# Tuning an antibody against phenylacetate-coenzyme A ligase

The surface this antibody covers is made of two helical stretches, a short strand and the loops around them. It mixes small hydrophobic side chains and an exposed phenylalanine with polar and charged groups. It belongs to phenylacetate-coenzyme A ligase from a Clostridiales bacterium, and the sequence used here may be a single domain of that enzyme.

Target sequence: MDKVKGRSDDMLKIRGVNVFPSQIESVIVGNDKIGGHYQLVVRREGFADTLEVKVELVDAKILESFQDIEKLKKDLQHNLETVLGIQCKITILEPKTLERFVGKAQRIVDLRSK

Starting antibody Fv: VH: QVQLQESGPGLVAPSQSLSITCTVSGFSLTDLVINWVRQPPGKGLEWLGMIKSKGDAHYNSALKSRLSISKDNSKSQVFLKMNSLHTDDTARYYCARLLEGPKSYWGQGTTLTVSS VL: DIVLTQSPASLSASVGETVTITCRASGNVYNLLAWYQQKQGKSPQLLVYSASYLGDGVPSRFSGSGSGTQYSLKINSLQPEDFGSYYCQHAWSGSVTFGGGTKLEIK

Predicted complex (target, then binder):
């Protein structure tokens, strides 16, 4: 019998919706223009929480096309909203820009509860 | 207590239009994605489309030319419209929250019969 | 669009048996695959999300597994309430698709 993975210590609650970083990882891994490194930033903006997903390109040459970057953002935003049920902000970064983290919780910057 | 409830006309003639309303309670519709799914009698589930939090919609490509999904956040209602009905559109119509998470939320569905 | 093919289309089994239902995707869905149960005349209910996590309140006799293009739902020690239809569903690539379904009937 396969064991069900635990989920409680990975979960974010954003606008009443449970958000799991593993869902976001699945979308990221499925995109061949994006590396595996990401950062999640959660903020309270006015009356609503926001989720920003920061990802790195695998190849900096993609930055040379405004149209390719805009398509990538729209595709990621749409795919994430389909999976998560909430809208995210996407920030696309050059390769090797994000700090390298060991665990999923270290990839989360939650600015709401300060 | 999250609830979704569909209401629709029940019976519609071919070539006419369908309008079904999904009323959402227990959630703020402003922040949510709502899906429409149908099921013909004795057949499987077919996704029709979704409305995203900001109100733009995405449709099943096979049905896109006949579908329109919209919402009114202040009334907590999502609307499904389908034009040019034919008898193959006879089905139970659901609104749902189809999340990659531990819960999904489905209405009870409303039956549409398309018959002369 | 990614097509989900379920097998078998129908299955007869006795209470107490263990059954496995499969879902093959025409392309990688990256574990963004859910399983639903639907009893006659009722709305579908979530069993498994993200390939292998149980939904809230789902008995542990259900389990999901798989990766890439091949996924399975296993039901250990079938109970009378487990008979009905089962659907896989993916949400990868910005659209939602259901498999064709598997009808599980009592033998």
């Amino acid at each position: 019998m396969d064991k069900v993975k635990g989920r409680s210590d990975d979960m974010l609650k954003i606008r009443g919706v449970n958000v799991f970083p593993s869902q976001i990882e699945s979308v990221i891994v499925g995109n061949d223009k994006i590396g595996g490194h990401y950062q999640l930033v959660v903020r309270r903006e006015g009356f609503a929480d926001t989720l920003e997903v920061k990802v790195e390109l695998v190849d900096a040459k993609i930055l040379e096309s405004f149209q390719d970057i805009e398509k990538l953002k729209k595709d990621l935003q749409h795919n994430l909203e389909t999976v998560l049920g909430i809208q995210c902000k996407i920030t696309i970064l050059e390769p090797k820009t994000l700090e390298r983290f060991v665990g999923k919780a270290q990839r989360i910057v939650d600015l709401r509860s300060k | 207590q999250v609830q979704l409830q569909e209401s629709g006309p029940g019976l519609v003639a071919p070539s006419q239009s369908l309008s079904i309303t999904c009323t959402v309670s227990g959630f703020s519709l402003t922040d949510l994605v709502i899906n429409w799914v149908r099921q013909p009698p004795g057949k499987g589930l077919e996704w029709l489309g979704m409305i995203k939090s900001k109100g733009d919609a995405h449709y099943n490509s096979a049905l896109k030319s006949r579908l329109s999904i919209s919402k009114d956040n202040s009334k907590s209602q999502v609307f499904l419209k389908m034009n040019s009905l034919h008898t193959d559109d006879t089905a139970r119509y659901y609104c749902a929250r189809l999340l990659e998470g531990p819960k999904s939320y489905w209405g009870q569905g409303t039956t549409l019969t398309v018959s002369s | 669009d990614i097509v989900l093919t379920q097998s078998p289309a129908s299955l007869s089994a006795s209470v107490g048996e263990t059954v496995t239902i499969t879902c093959r995707a025409s392309g990688n869905v990256y574990n963004l695959l859910a399983w639903y149960q639907q009893k006659q005349g009722k709305s579908p209910q979530l069993l498994v999300y993200s390939a292998s996590y149980l939904g809230d309140g789902v008995p542990s006799r259900f389990s999901g597994s798989g990766s890439g293009t091949q996924y399975s739902l296993k039901i250990n020690s079938l109970q009378p309430e487990d008979f009905g239809s089962y659907y896989c569903q993916h949400a990868w690539s910005g659209s939602v698709t259901f498999g064709g379904g598997t009808k599980l009937e009592i033998k």

Residues are numbered sequentially along each chain, without an antibody numbering scheme. At the outset, the light chain lies along the target helix running from Q23 to G30. The heavy chain covers much of the helix from H78 to L84 and the loop after it, and also reaches target R15 and F20.

In each round, a script makes swaps in the parent sequence, meaning the best design so far. Every structure and binding outcome here is predicted by computation, and none has been measured.

## Round 1: heavy-chain M50V + E100A

With heavy-chain M50V + E100A, the antibody is expected to be a much weaker binder. In the parent sequence, M50 in CDR-H2 rests against target T82. E100 in CDR-H3 lies against target Q23 and V83 and hydrogen-bonds to them through its backbone.

The variant cannot be placed reliably on the target, so its contacts are unknown. Both swaps shorten a side chain and may leave gaps at the interface, but their effects cannot be separated. Neither is kept.

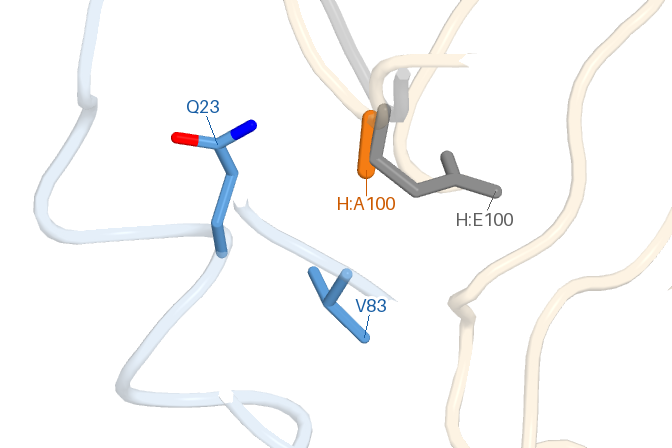
Heavy-chain E100A beside target Q23 and V83, with the old side chain in gray, the new one in orange and target residues in blue. Dashes in these pictures mark polar contacts in a single prediction; the text follows the consensus of the predictions, so the two can differ.

## Round 2: heavy-chain E100Q + light-chain G94Q

Pairing heavy-chain E100Q with light-chain G94Q makes the modelled interface deteriorate sharply, and the parent sequence stands. Glutamine preserves the size of E100 next to target Q23 and V83 but removes its charge. G94, in CDR-L3, makes a backbone hydrogen bond to target H78.

No dependable binding geometry emerges for the variant. The lost charge may matter, or a side chain at light-chain position 94 may disturb the loop's close approach to the helix.

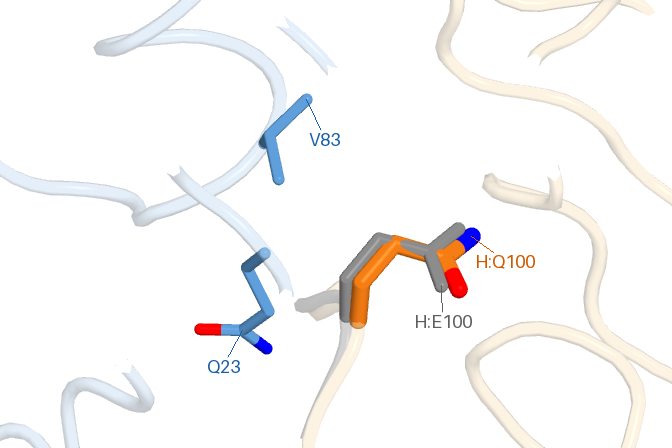
Heavy-chain E100Q, laid onto the parent's pose, with target Q23 and V83.

## Round 3: heavy-chain K54D

The single swap heavy-chain K54D is expected to give a weaker binder and is dropped. The lysine, in CDR-H2, lies against Q87 in a target loop. Aspartate is shorter and opposite in charge, so it plausibly gives up that contact, although the variant's position is too uncertain to confirm this.

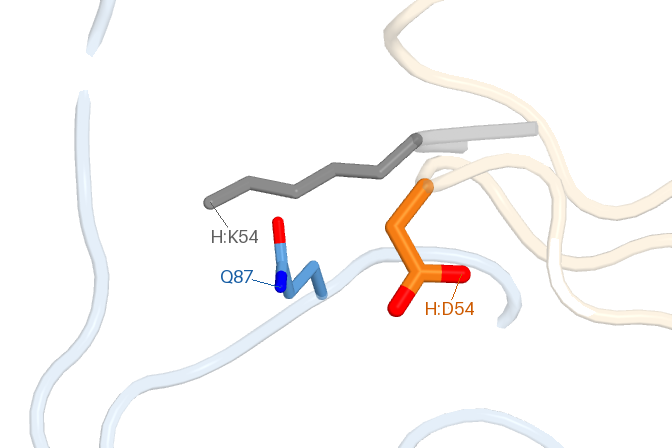
Heavy-chain K54D next to target Q87.

## Round 4: light-chain Y30H + Y53R

Light-chain Y30H + Y53R leaves the modelled interface essentially unchanged. Y30 in CDR-L1 covers target S26, V29 and G30. Histidine retains the backbone hydrogen bond to S26, but its smaller ring sits only against G30. In CDR-L2, Y53 grazes target G6, whereas arginine brushes D9 and S22. Heavy-chain E100 also stops leaning on target Q23.

The lost packing seems either to cost little or to be offset. With no gain, the parent sequence stays.

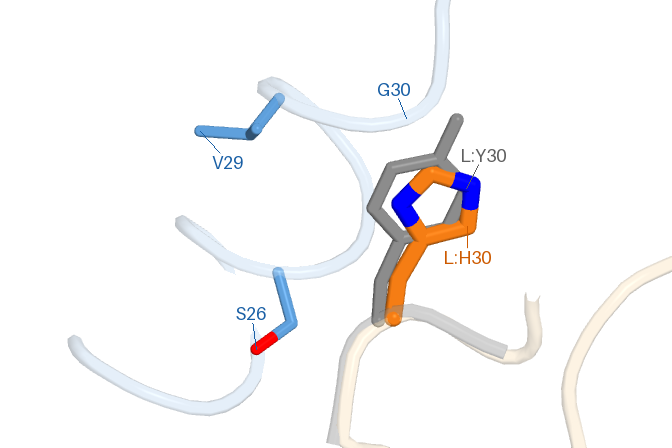
Light-chain Y30H with target S26, V29 and G30.

## Round 5: light-chain W92F

With light-chain W92F, the design is expected to be a stronger binder. This CDR-L3 position sits against target G30 both before and after the swap, so the contacts alone do not explain the gain. A helical glycine leaves a flat patch suited to an aromatic ring, and the smaller phenylalanine may fit there more comfortably. W92F joins the parent sequence.

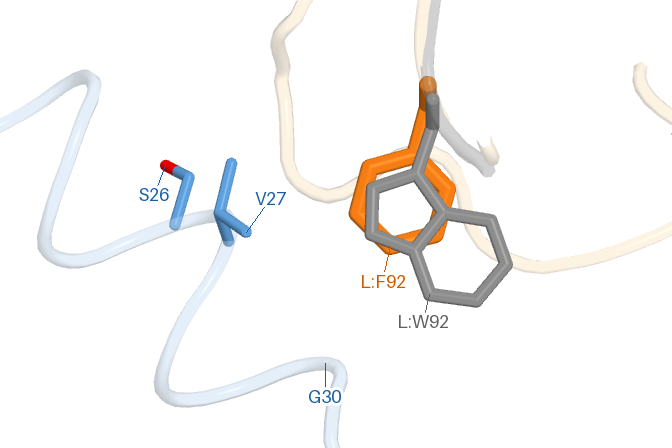
Light-chain W92F alongside target S26, V27 and G30.

## Round 6: heavy-chain F27R + light-chain L54H

Heavy-chain F27R + light-chain L54H causes a large deterioration in the modelled interface. Both original residues are peripheral: F27 in CDR-H1 just reaches target G16, and L54 in CDR-L2 skims target K3 and K5.

The variant has no well-defined position on the target. Hydrophobic residues at such sites often support the antibody's own loops, so polar replacements may do their harm indirectly. Both swaps are discarded.

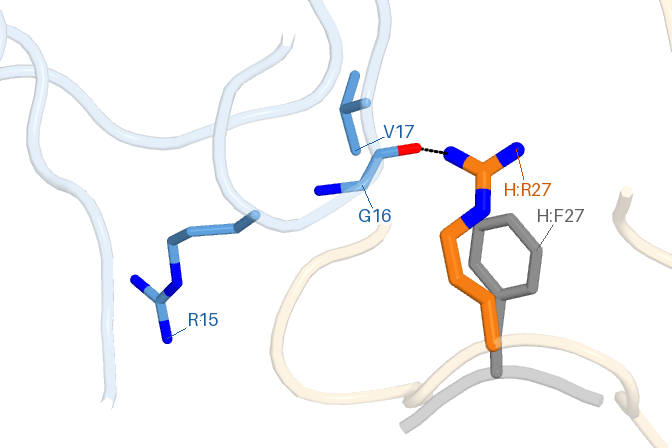
Heavy-chain F27R near target R15, G16 and V17.

## Round 7: light-chain A91G

Light-chain A91G is expected to make a far weaker binder, so alanine stays. In the parent sequence, this CDR-L3 residue has only glancing contact with target T82 and V83, yet without its methyl group the prediction finds no convincing complex. The methyl may fill a small space against the helix, or glycine may make the loop too flexible.

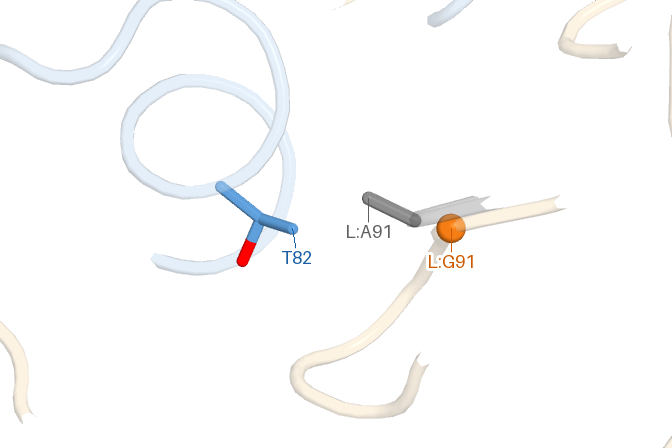
Light-chain A91G beside target T82.

## Round 8: heavy-chain P102R + light-chain L32F

After heavy-chain P102R + light-chain L32F, the modelled interface deteriorates badly. P102 in CDR-H3 rests on the ring of target F20, while L32 in CDR-L1 nestles against S26 and V83, bridging the target helices.

Both replacements are bulkier, so crowding is a reasonable guess. The variant's placement is too doubtful to show a clash at either site, and the parent sequence is retained.

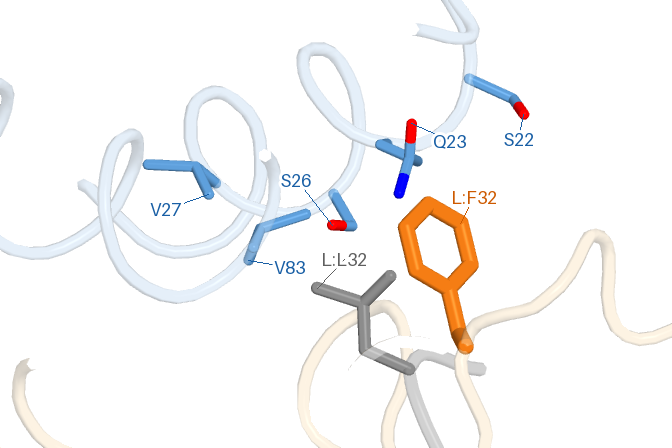
Light-chain L32F among target S22, Q23, S26, V27 and V83.

## Round 9: light-chain S52Y + S93Y

The light-chain S52Y + S93Y variant is expected to be a much weaker binder and is set aside. S52 in CDR-L2 lightly brushes target K3, and S93 in CDR-L3 does the same with target N79. There may be too little room for a large ring at one or both sites, though no trustworthy model of the new contacts is available.

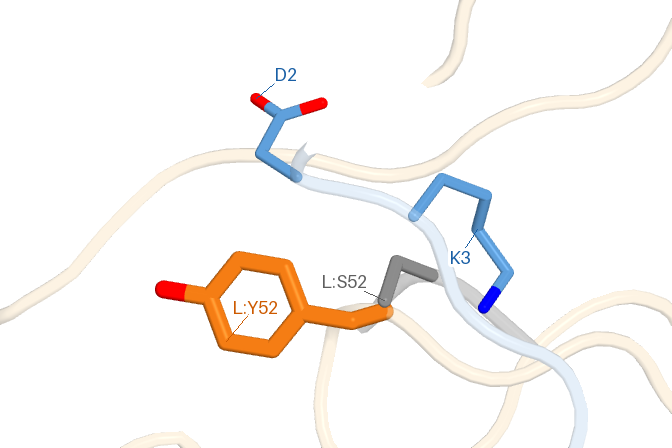
Light-chain S52Y near target D2 and K3.

## Round 10: heavy-chain G101S + P102S

With heavy-chain G101S + P102S in CDR-H3, the modelled interface improves. S101 keeps glycine's faint contact with target F20 and Q23 and also approaches N18. S102 trades proline's packing against F20 for a hydrogen bond to N18, on the target strand. Nearby, heavy-chain E100 no longer rests against target Q23.

A small hydroxyl side chain suits an asparagine amide, so the new bond is a plausible source of the gain. Replacing glycine and proline together could also reshape the loop. Both swaps enter the parent sequence.

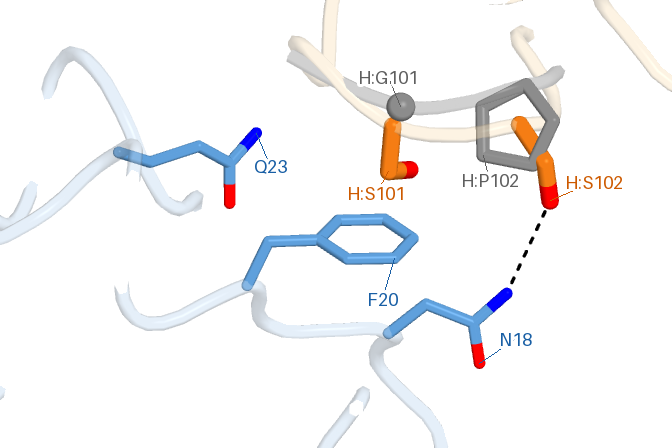
Heavy-chain G101S + P102S with target N18, F20 and Q23.

## Round 11: light-chain N31V + Y53E

Adding light-chain N31V + Y53E is expected to yield a stronger binder. N31 in CDR-L1 has no consistent target contact, while valine just reaches target S26. Y53 by now lies against target R7, and glutamate keeps that contact. Its negative charge should suit the arginine, although no salt bridge appears.

Contacts shift elsewhere too. Light-chain S50 gains a hydrogen bond to target Q23, while heavy-chain E100 loses its backbone bond to that residue and settles against target V17. Heavy-chain V33 recovers the backbone hydrogen bond to target G85 seen in the starting design. The benefit may come from this broader adjustment, and the swaps are carried forward together.

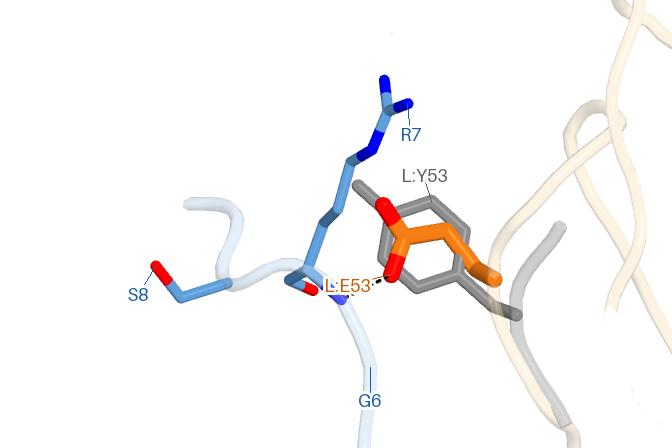
Light-chain Y53E beside target G6, R7 and S8.

## Round 12: light-chain S52D

Light-chain S52D makes the modelled interface deteriorate steeply and is not kept. The serine has no persistent target contact in the current parent sequence, and the variant cannot be positioned with confidence, so contacts offer no explanation. An aspartate directly beside light-chain E53 might disturb CDR-L2. Together with round 9, this hints that the position prefers a small, neutral residue.

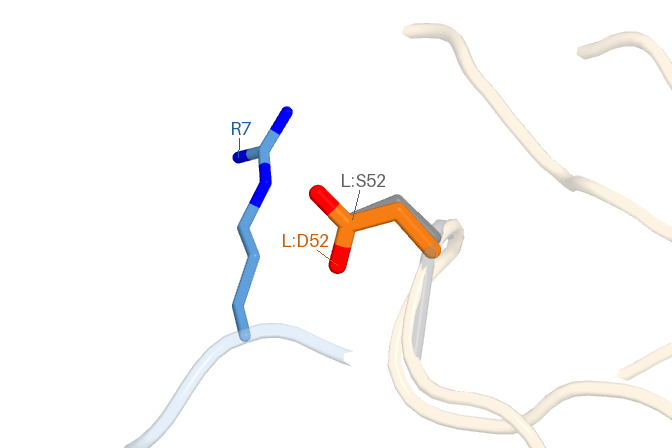
Light-chain S52D, laid onto the parent's pose, with target R7.

## Round 13: heavy-chain L32Y + L99T

Heavy-chain L32Y + L99T is expected to produce a far weaker binder. In CDR-H1, tyrosine keeps leucine's contact with target V17, adds one with I86 and hydrogen-bonds to the backbone of R15. In CDR-H3, L99 skims target V83, L84 and G85, whereas threonine reaches only V83.

Meanwhile, heavy-chain S101 loses the packing it now has against target F20, and light-chain S50 loses its hydrogen bond to target Q23. The larger ring or the loss of L99's bulk may shift the neighbouring loops, outweighing the local gains. The parent sequence is unchanged.

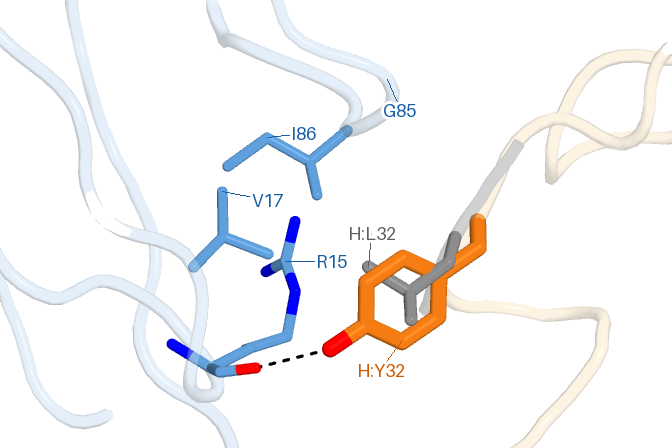
Heavy-chain L32Y with target R15, V17, G85 and I86.

## Round 14: heavy-chain K52Y

With heavy-chain K52Y, the modelled interface deteriorates. The CDR-H2 lysine lies along target H78 and E81 and hydrogen-bonds to H78. Tyrosine covers the same residues but bonds to target T82, while heavy-chain D56 picks up a bond to H78.

Elsewhere in the heavy chain, D31 loses its packing against target R15, H58 its packing against target H78, and V33 its backbone bond to target G85. A flexible, positive side chain probably suits the space beside acidic E81 better than a rigid ring does. Lysine stays.

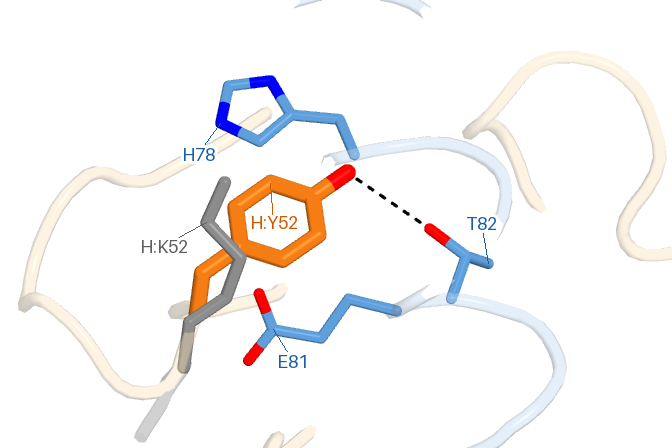
Heavy-chain K52Y with target H78, E81 and T82.

## Round 15: heavy-chain K52Y + K54D

The combination heavy-chain K52Y + K54D is expected to be a weaker binder than the parent sequence. Y52 again lies against target H78 and E81 without lysine's hydrogen bond. D54 leaves target Q87 to form a salt bridge with K74 and a hydrogen bond to H78, which heavy-chain D56 also contacts.

However, heavy-chain V33 and H58 lose the same contacts as in round 14, and light-chain L32 no longer rests on target Q23. Aspartate can evidently find partners here, but the pair seems to compromise the fit elsewhere. Neither swap is adopted.

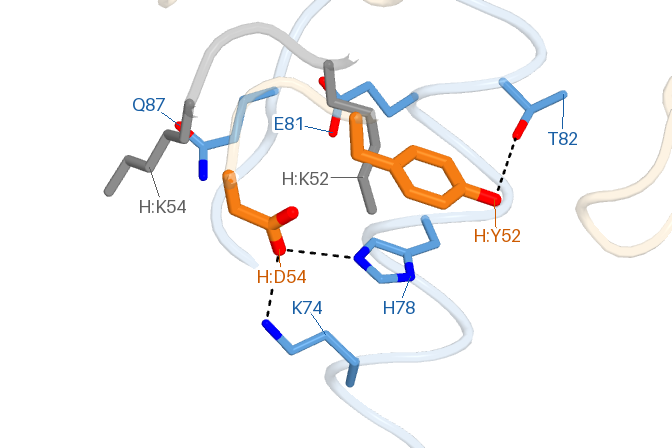
Heavy-chain K52Y + K54D with target K74, H78, E81, T82 and Q87.

## The resulting design

The best design is the one from round 11, carrying heavy-chain G101S + P102S and light-chain N31V + Y53E + W92F. It is expected to be a much stronger binder than the starting antibody, and its interface is predicted with moderate confidence.

Final sequence: VH: QVQLQESGPGLVAPSQSLSITCTVSGFSLTDLVINWVRQPPGKGLEWLGMIKSKGDAHYNSALKSRLSISKDNSKSQVFLKMNSLHTDDTARYYCARLLESSKSYWGQGTTLTVSS VL: DIVLTQSPASLSASVGETVTITCRASGNVYVLLAWYQQKQGKSPQLLVYSASELGDGVPSRFSGSGSGTQYSLKINSLQPEDFGSYYCQHAFSGSVTFGGGTKLEIK

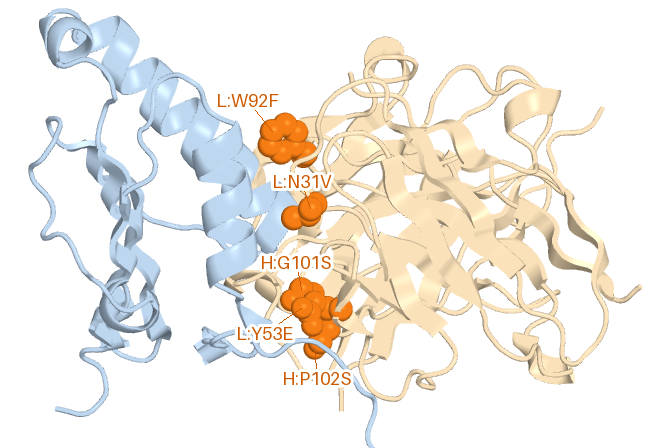
The whole final complex, with the target in pale blue, the antibody in pale orange and side chains that differ from the start as orange spheres.

## What this target wants from a binder

Along the target helix from Q23 to G30, the predictions favor compact hydrophobic coverage. Light-chain position 92 does better with phenylalanine than tryptophan over target G30. Light-chain Y30 lies along the same helix, L32 bridges to target V83, and S50 hydrogen-bonds to target Q23.

From target H78 to Q87, the favored design keeps long, positive side chains at heavy-chain K52 and K54, supported by heavy-chain V33, M50, S53 and H58. Small light-chain residues A91 and G94 sit close to this helix, and A91 appears to need its methyl group.

Near target N18 and F20, the predictions favor small polar serines at heavy-chain positions 101 and 102. They also favor an acidic light-chain E53 beside target R7, together with light-chain V31. Each of these gains is known only as a pair.

The models argue against tyrosine at heavy-chain position 52 and against aspartate at heavy-chain 54 or light-chain 52. Paired swaps suggest, less directly, keeping heavy-chain F27, M50, L99 and E100 and light-chain L54, and avoiding extra bulk at position 32 of either chain or at light-chain 93 and 94. A new hydrogen bond or salt bridge is not enough by itself, since the predictions can disfavor a design that gains one while loosening its fit elsewhere.